An aspartate in a surface helix of the bacterial enzyme dTDP-4-dehydrorhamnose 3,5-epimerase stands out at this binding site, because both the backbone and the side chains of the starting nanobody close around it. Every structure and every change in binding described here comes from calculation rather than experiment.

Target sequence: MGSLISADDMPGVELIRLKSYPDSRGRFLETFRQNWFPGRPTMLQGNRSDSQANVLRGLHFHTKQSDYWYVPQGYVYVGLADLRRGSPTEGKIVGLELGKEDLGLYIPPGVAHGYYAPVAATMTYQVDFYYDNSDEFGVAWDDPELQIPWPLTGGAPILSDRDLANPRVAELDRETIPAYAELPACAF

Starting nanobody: QVQLQESGGGLVQAGGSLRLSCAGSGRYSEVYRNAWFRQAPGKEREFVSSINKDGSKIVYRDSVKGRFTIARDNAANAVYLQMNSLKPEDTAVYYCAAFVPYDDDAYWGQGTQVTVSS

The two are predicted to dock like this:
Amino acid sequence: MGSLISADDMPGVELIRLKSYPDSRGRFLETFRQNWFPGRPTMLQGNRSDSQANVLRGLHFHTKQSDYWYVPQGYVYVGLADLRRGSPTEGKIVGLELGKEDLGLYIPPGVAHGYYAPVAATMTYQVDFYYDNSDEFGVAWDDPELQIPWPLTGGAPILSDRDLANPRVAELDRETIPAYAELPACAF
Amino acid sequence: QVQLQESGGGLVQAGGSLRLSCAGSGRYSEVYRNAWFRQAPGKEREFVSSINKDGSKIVYRDSVKGRFTIARDNAANAVYLQMNSLKPEDTAVYYCAAFVPYDDDAYWGQGTQVTVSS
Repeated sequence: MGSLISADDMPGVELIRLKSYPDSRGRFLETFRQNWFPGRPTMLQGNRSDSQANVLRGLHFHTKQSDYWYVPQGYVYVGLADLRRGSPTEGKIVGLELGKEDLGLYIPPGVAHGYYAPVAATMTYQVDFYYDNSDEFGVAWDDPELQIPWPLTGGAPILSDRDLANPRVAELDRETIPAYAELPACAF
Repeated sequence: QVQLQESGGGLVQAGGSLRLSCAGSGRYSEVYRNAWFRQAPGKEREFVSSINKDGSKIVYRDSVKGRFTIARDNAANAVYLQMNSLKPEDTAVYYCAAFVPYDDDAYWGQGTQVTVSS
């Protein structure tokens, strides 16, 4: 399974095209297999979020946790920012869409991630750690140093109180941000 | 349910100091992060500072860094904001917020007014 995102774009992030199998009742697809991501940690917890139109969630990052994202309903614009200290792509932004095509997105530790729902959308995601609020960090969605080009369709987006309390990158203690060289196998 | 009560606001001259307190009650043991926000008239509520449960992760908005200090007292279920070198632009209603797991909307206090005269 090849990634639509290269290591030159953002190492450890993978965007894969999923195979759909239509029949007279609809369609079937596998949304995740562990062996699509050889050498990566085992996914332990599955989550679902349902967002109304104009909702923005993020940006979040983790020092240990990886995420795997799939959008079964609606579509979202995903913003990624490489915060990893010393990464070849440190400071780089990647934008992409999930949900219009059957795509899976793997996000390693230290990559800030969020999404904007121009229409109501469902995100499902799997993570390789059980929920740990001590590893739940955030960065402001509108950080002027990141300049994520959110495709806002009208007025200000709707964010949670938690996401409105996210600092800008410059406001973080730099030691909170993981070092690329110290991250495990998914950093290769 | 988490309940929060702010105190310590008031009127102070520019360059002065105030100490805000936020007393927590209810299911406070579930709180993993506290924050201070502020809202000036006609403006949106803005983040000021936050602190996690063990105090190891503290964040300040750049405009207050070096002047404001957040602290918590877990035995008292209390969070404090020491505000030094106050400026007229610090004038706002200050709100205490508390976050619990899986509930990304905060529990809020009612706010305390801080007015900094020039």

Residues are numbered sequentially along each chain, not by an antibody scheme. The aspartate is the target's Asp161, which meets the nanobody's CDR3 and framework Trp108. Other framework residues touch the target's Leu164, Ala165 and Glu171, while CDR2 rests on its Phe137 and Pro167. Each design alters the current lead, initially the starting nanobody.

## Design 1: position 104

The nanobody's Asp104, in CDR3, makes backbone hydrogen bonds with the target's Asp161 and Arg162, and its side chain forms a salt bridge with Arg162. What does p.Asp104Arg do?

It is predicted to bind far more weakly and is set aside. No reliable binding arrangement emerges, probably because the mutation puts a long, positive side chain against the target's positive Arg162.

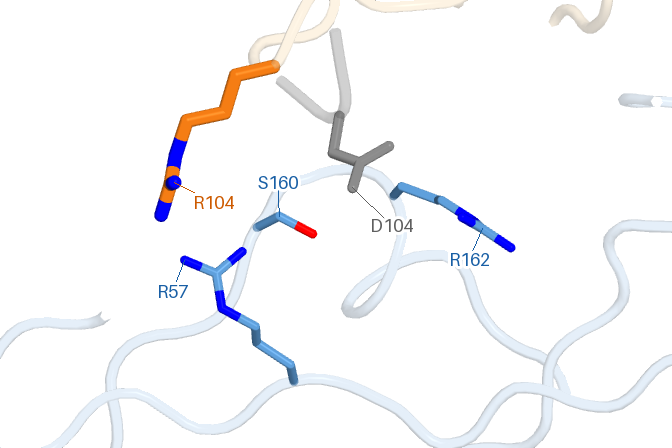
The p.Asp104Arg variant is overlaid on the earlier pose near target Arg57, Ser160 and Arg162, with the old side chain gray, the new one orange and target residues blue. Here and below, any dashes link polar atoms that lie close in one sampled model; some don't hold up in repeat predictions, and the text doesn't count them.

## Design 2: position 33

Arg33, in the nanobody's CDR1, has no consistent contact with the target. How does p.Arg33Phe fare?

The calculation favors it, and it becomes the current lead. Phe33 lies against the target's Arg162. An aromatic ring suits the flat, charged end of an arginine, and the swap also removes a positive charge nearby. The gain comes even though the nanobody loses Asp104's salt bridge and Asp105's hydrogen bond to the backbone of target Asp161.

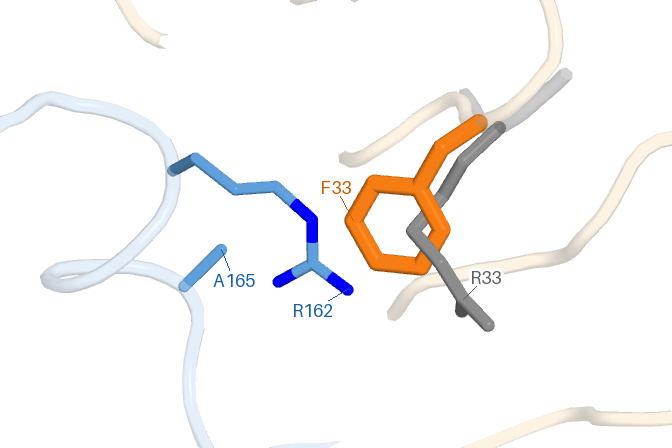
The p.Arg33Phe site is shown with target Arg162 and Ala165.

## Design 3: position 57

The nanobody's Lys57, in CDR2, rests on the target's Phe137. What follows from p.Lys57His?

This design ranks worse, so lysine stays. His57 keeps the Phe137 contact and also reaches the target's Thr176, which leaves the decline unexplained by the contacts.

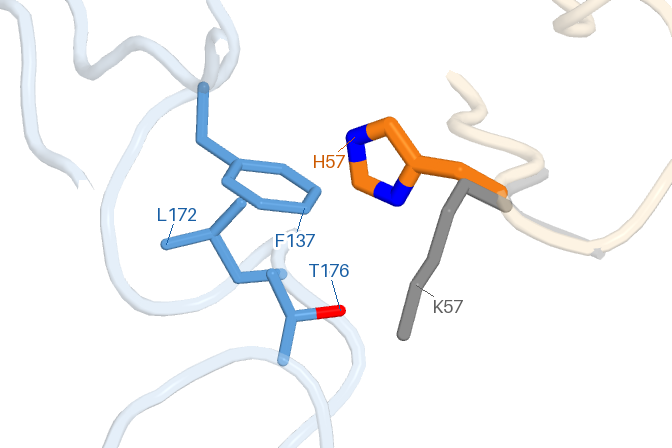
Target Phe137, Leu172 and Thr176 are drawn around p.Lys57His.

## Design 4: position 99

Phe99, in the nanobody's CDR3, presses against the target's Asp161 and Arg162. What is the effect of p.Phe99Ile?

The mutation is predicted to diminish binding sharply and is dropped. The complex cannot be modelled with confidence. Isoleucine is also hydrophobic, but its shorter, branched shape probably cannot cover the helix as a flat ring does.

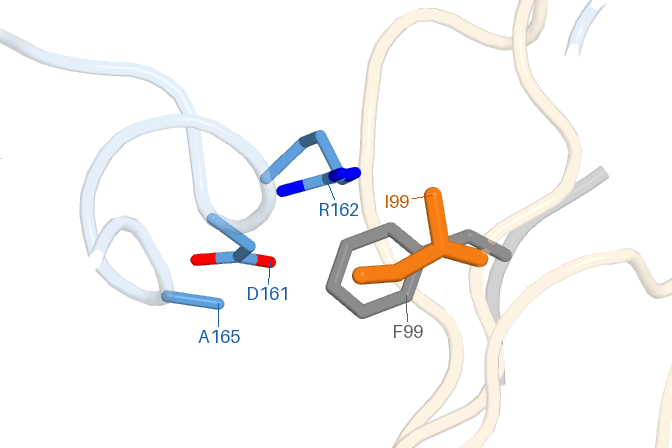
The p.Phe99Ile variant is placed on the earlier pose beside target Asp161, Arg162 and Ala165.

## Design 5: position 102

The nanobody's Tyr102, in CDR3, lies against Tyr131 in a target loop. What happens with p.Tyr102Gly?

It ranks far worse and is not kept. No dependable pose is found. Glycine offers no side chain to meet Tyr131 and may also make CDR3 too flexible.

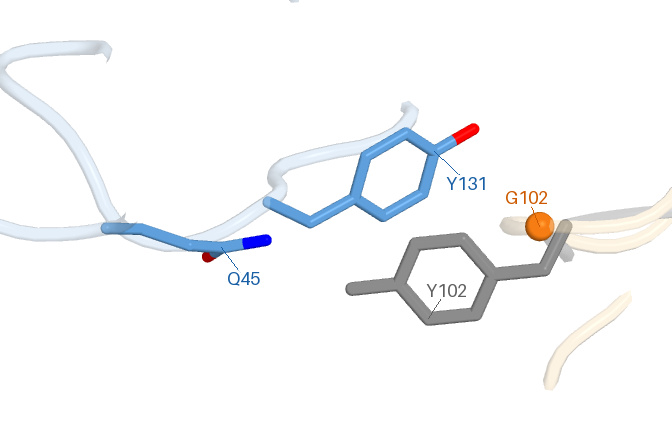
This view shows p.Tyr102Gly with target Gln45 and Tyr131.

## Design 6: position 32

Tyr32, in the nanobody's CDR1, touches the target's Asn133. How does p.Tyr32Trp compare?

The calculation strongly disfavors it, and tyrosine remains. The nanobody's placement becomes uncertain. Tryptophan is still aromatic, but its wider double ring may not fit against this loop.

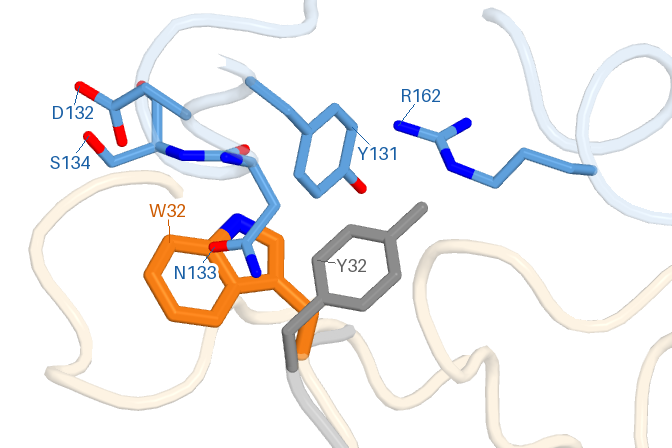
The p.Tyr32Trp variant is overlaid on the earlier pose near target Tyr131, Asp132, Asn133, Ser134 and Arg162.

## Design 7: position 99

The nanobody's Phe99 covers the target's Asp161 and Arg162. What comes of p.Phe99Tyr, which adds only a hydroxyl?

Predicted binding is weaker, so the current lead stands. The nanobody adopts a different pose, in which Tyr99 hydrogen-bonds to the backbone of target Ala181 and touches Ala185 and Phe188. The move suggests that the original site accommodates the hydroxyl poorly.

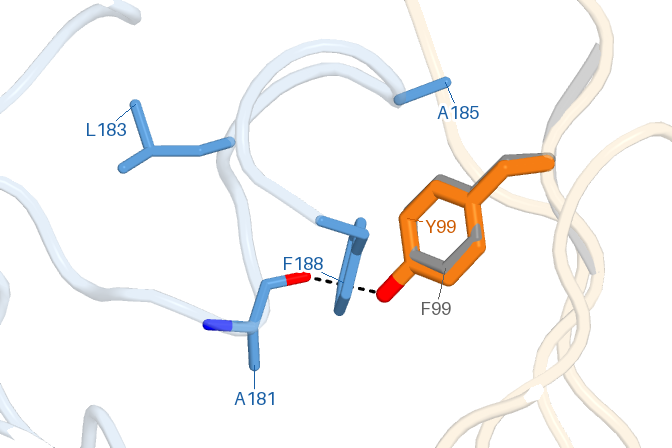
For p.Phe99Tyr, the old binder is laid onto the new pose beside target Ala181, Leu183, Ala185 and Phe188.

## Design 8: position 99

With the nanobody's Phe99 still against target Asp161 and Arg162, what does p.Phe99Pro do?

This design is predicted to bind much more weakly and is discarded. It yields no trustworthy pose. Proline lacks the reach of phenylalanine, and its constrained backbone may distort the base of CDR3.

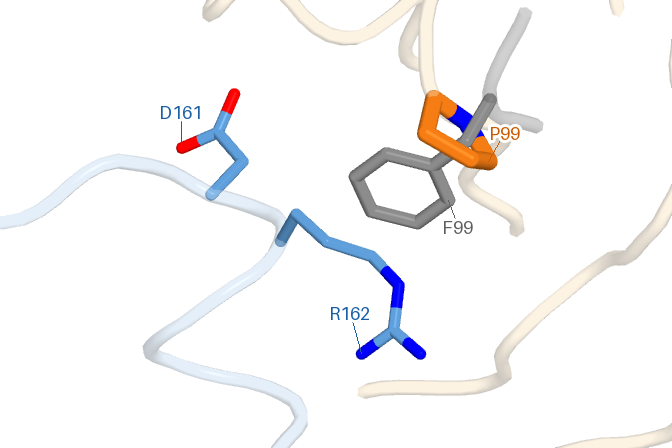
The p.Phe99Pro variant is set on the earlier pose with target Asp161 and Arg162.

## Design 9: position 103

Asp103, in the nanobody's CDR3, makes no lasting contact with the target. What results from p.Asp103Asn?

The mutation is predicted to boost binding and joins Phe33 in the current lead. Asn103 makes no lasting contact either. The only contact change brings the nanobody's Arg61 near the target's like-charged Arg168, which hardly explains a gain. Removing a charge from a run of three aspartates may ease repulsion within CDR3.

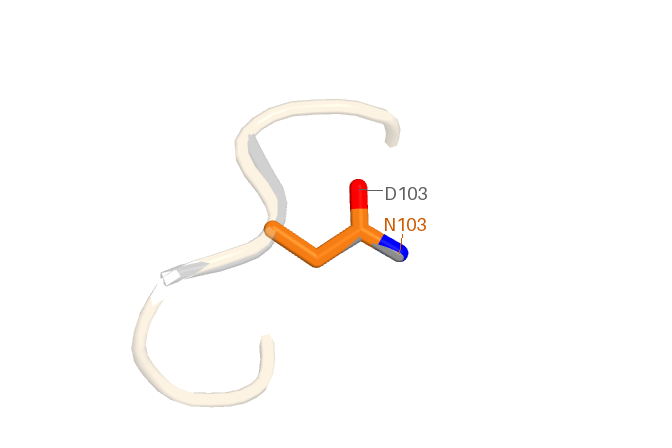
The p.Asp103Asn site is shown, with no target residue close enough to draw.

## Design 10: position 57

The nanobody's Lys57 continues to lean on target Phe137. How does p.Lys57Met perform?

It ranks about the same and is not carried forward. Met57 touches both Phe137 and Thr176 on the target. A neutral chain of similar length serves about as well, suggesting that lysine's charge is dispensable here.

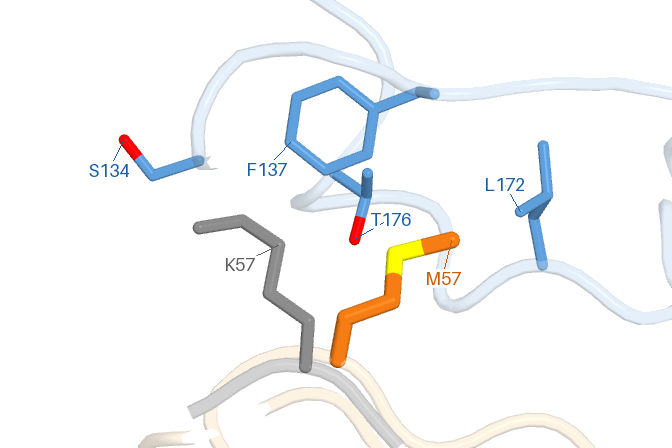
Target Ser134, Phe137, Leu172 and Thr176 appear with p.Lys57Met.

## Design 11: position 32

The nanobody's Tyr32 sits against target Asn133. What is the outcome of p.Tyr32Ile?

Binding is predicted to be far weaker, and the mutation is left behind. Ile32 touches the target's Tyr131 and Asn133, with a backbone hydrogen bond to the latter. The nanobody's Lys57 gains hydrogen bonds to the target backbone but approaches the positive Arg162. Meanwhile, its Phe33 loses Arg162 and its Phe37 loses Leu164. The smaller residue seems to shift the nanobody toward the loop at the expense of packing on the helix.

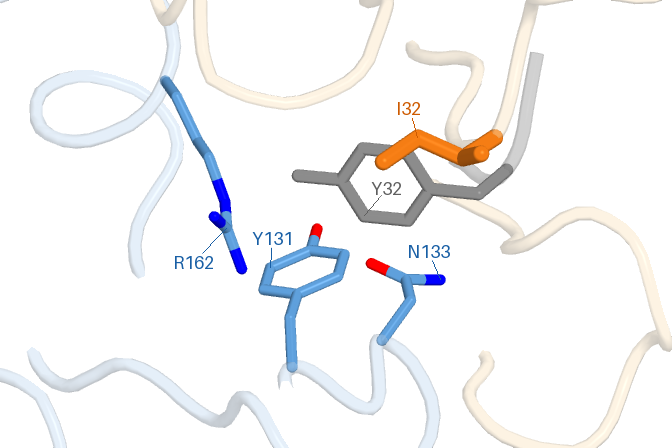
The p.Tyr32Ile site is drawn with target Tyr131, Asn133 and Arg162.

## Design 12: position 105

Asp105, in the nanobody's CDR3, lies close to the target's Asp161, which is also negative. What does p.Asp105Tyr bring?

The calculation disfavors it, so aspartate is retained. Tyr105 removes the like-charge pairing and rests on the target's Ser160 and Asp161. These contacts do not account for the loss, though the bulky ring might disturb the shape of CDR3.

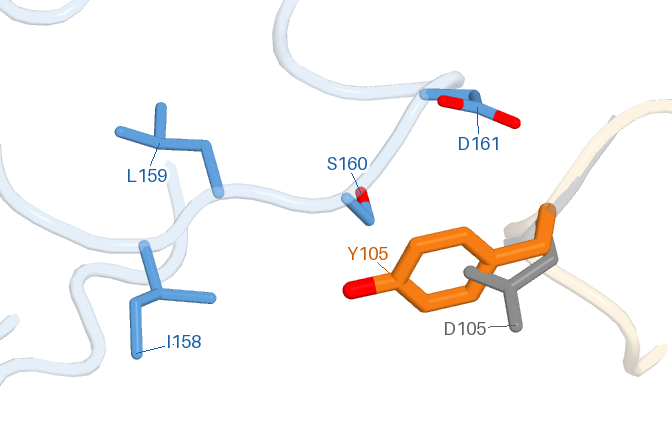
Target Ile158, Leu159, Ser160 and Asp161 are shown near p.Asp105Tyr.

## Design 13: position 102

The nanobody's Tyr102 meets the target's Tyr131. How does p.Tyr102Arg rank?

It ranks worse, leaving the current lead unchanged. Arg102 still touches Tyr131, and the decline is smaller than with glycine. A long side chain apparently preserves some packing, but a flexible, charged one may match this ring less well than tyrosine does.

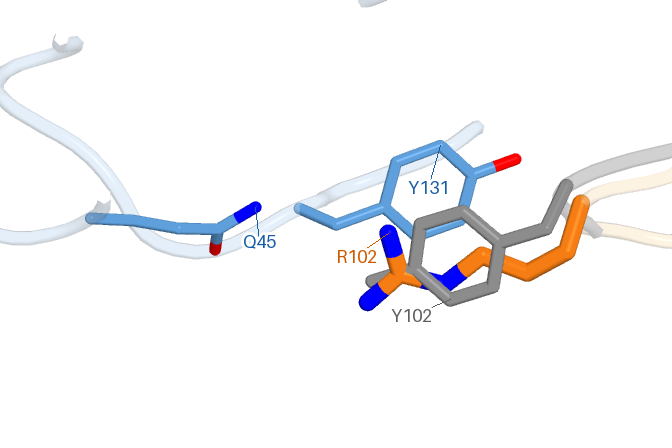
This close-up shows p.Tyr102Arg beside target Gln45 and Tyr131.

## Design 14: position 33

The nanobody's Phe33 lies against target Arg162. What follows from p.Phe33Glu?

A large drop in binding is predicted, and phenylalanine stays. Glu33 does form a salt bridge with Arg162, and the nanobody's Tyr32 and Lys57 gain hydrogen bonds. However, the ring contact is gone, and the nanobody's Phe37 again leaves target Leu164. The new polar contacts probably cannot repay the lost packing and the cost of stripping water from a carboxylate.

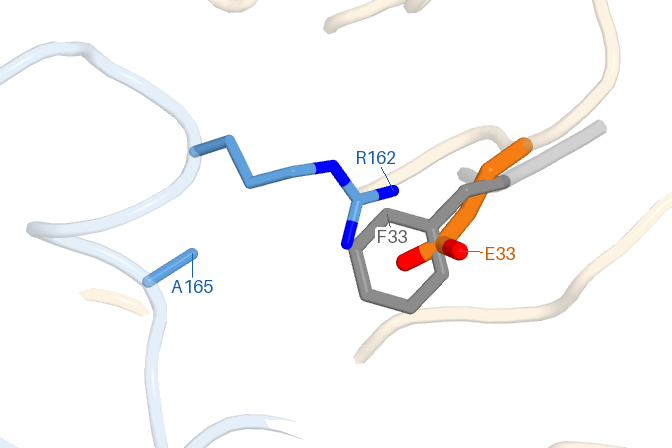
Target Arg162 and Ala165 are drawn beside p.Phe33Glu.

## Design 15: position 57

The nanobody's Lys57 rests on target Phe137, as in design 3, but the current lead now carries Asn103. What does p.Lys57His do in this setting?

This time it is predicted to bind more tightly, and it becomes the current lead. His57 touches the target's Phe137 and Thr176, just as it did when it ranked worse, so the contacts do not explain the reversal. The effect may depend on position 103, or it may reflect variability in the calculation.

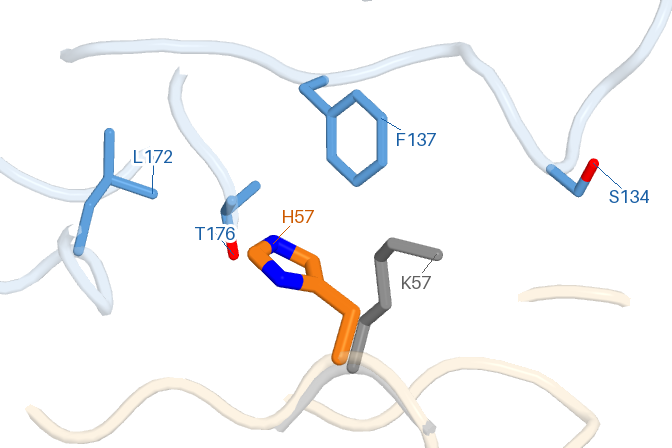
The p.Lys57His site is shown with target Ser134, Phe137, Leu172 and Thr176.

## Design 16: position 32

The nanobody's Tyr32 remains in contact with target Asn133. How does p.Tyr32Asn fare?

It is disfavored by the calculation and is not adopted. Asn32 hydrogen-bonds to the target's Tyr131 and Asn133 and still lies against Asn133. A small amide suits this polar loop chemically, but tyrosine's size and shape appear to matter more than the added bonds.

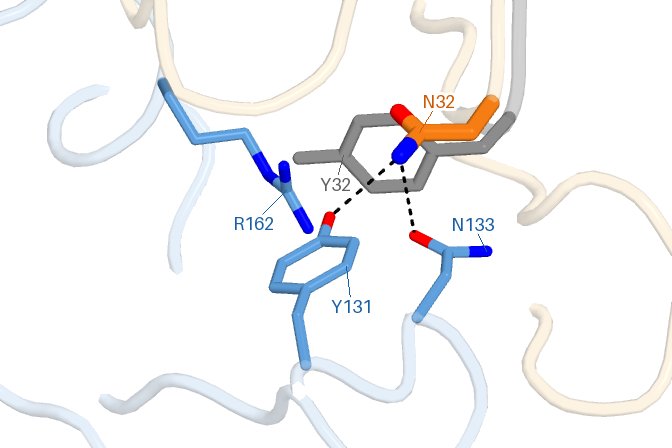
Target Tyr131, Asn133 and Arg162 accompany p.Tyr32Asn.

## Design 17: position 102

The nanobody's Tyr102 still leans on target Tyr131. What is the effect of p.Tyr102Trp?

The mutation is predicted to diminish binding, so tyrosine is kept. Trp102 maintains the Tyr131 contact, but the nanobody's Arg61 loses its salt bridge with target Glu171. The larger ring may nudge the nanobody enough to affect another part of the interface.

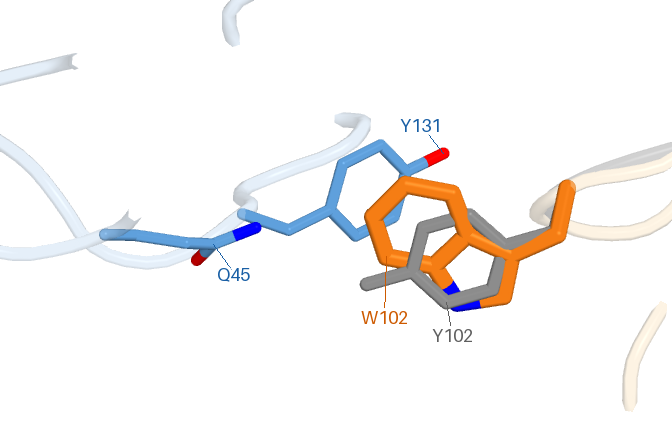
The p.Tyr102Trp site is drawn with target Gln45 and Tyr131.

## What the predictions favor

The best design overall is design 15, carrying p.Arg33Phe/p.Lys57His/p.Asp103Asn. It ranks far better than the starting nanobody, and its interface is modelled with confidence.

Final nanobody: QVQLQESGGGLVQAGGSLRLSCAGSGRYSEVYFNAWFRQAPGKEREFVSSINKDGSHIVYRDSVKGRFTIARDNAANAVYLQMNSLKPEDTAVYYCAAFVPYNDDAYWGQGTQVTVSS

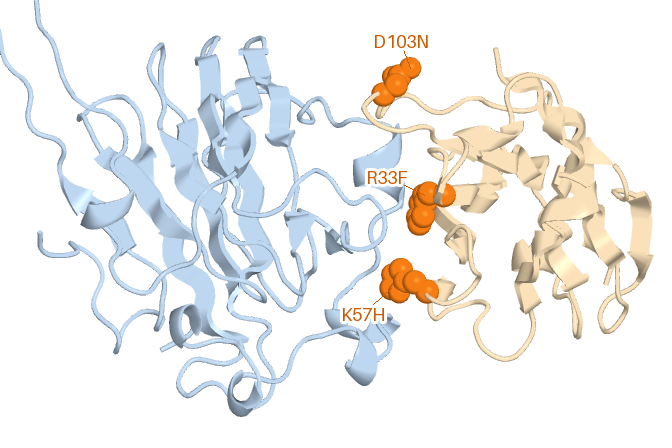
The final complex shows the target in pale blue and the binder in pale orange, with side chains that differ from the start as orange spheres.

The predictions favor aromatic packing on the target's Asp161 and Arg162 helix, supplied by phenylalanine at nanobody positions 33 and 99. At the target loop bearing Tyr131 and Asn133, they favor tyrosine at nanobody positions 102 and 32 over every replacement tried. In CDR3, neutral asparagine is preferred at 103, while aspartate outranks the alternatives tried at 104 and 105. Position 57, facing target Phe137, is more tolerant, and histidine's advantage there is seen only alongside Asn103.

The modelled interface also includes nanobody positions that were never varied. Phe37 and Phe47 cover target Ala165, Ala106 and Trp108 hydrogen-bond to target Asp161, and Arg61 pairs with target Glu171.

The calculations argue against placing a positive charge opposite target Arg162, reshaping the rings at nanobody positions 32, 99 and 102, or trading aromatic packing for extra hydrogen bonds and salt bridges.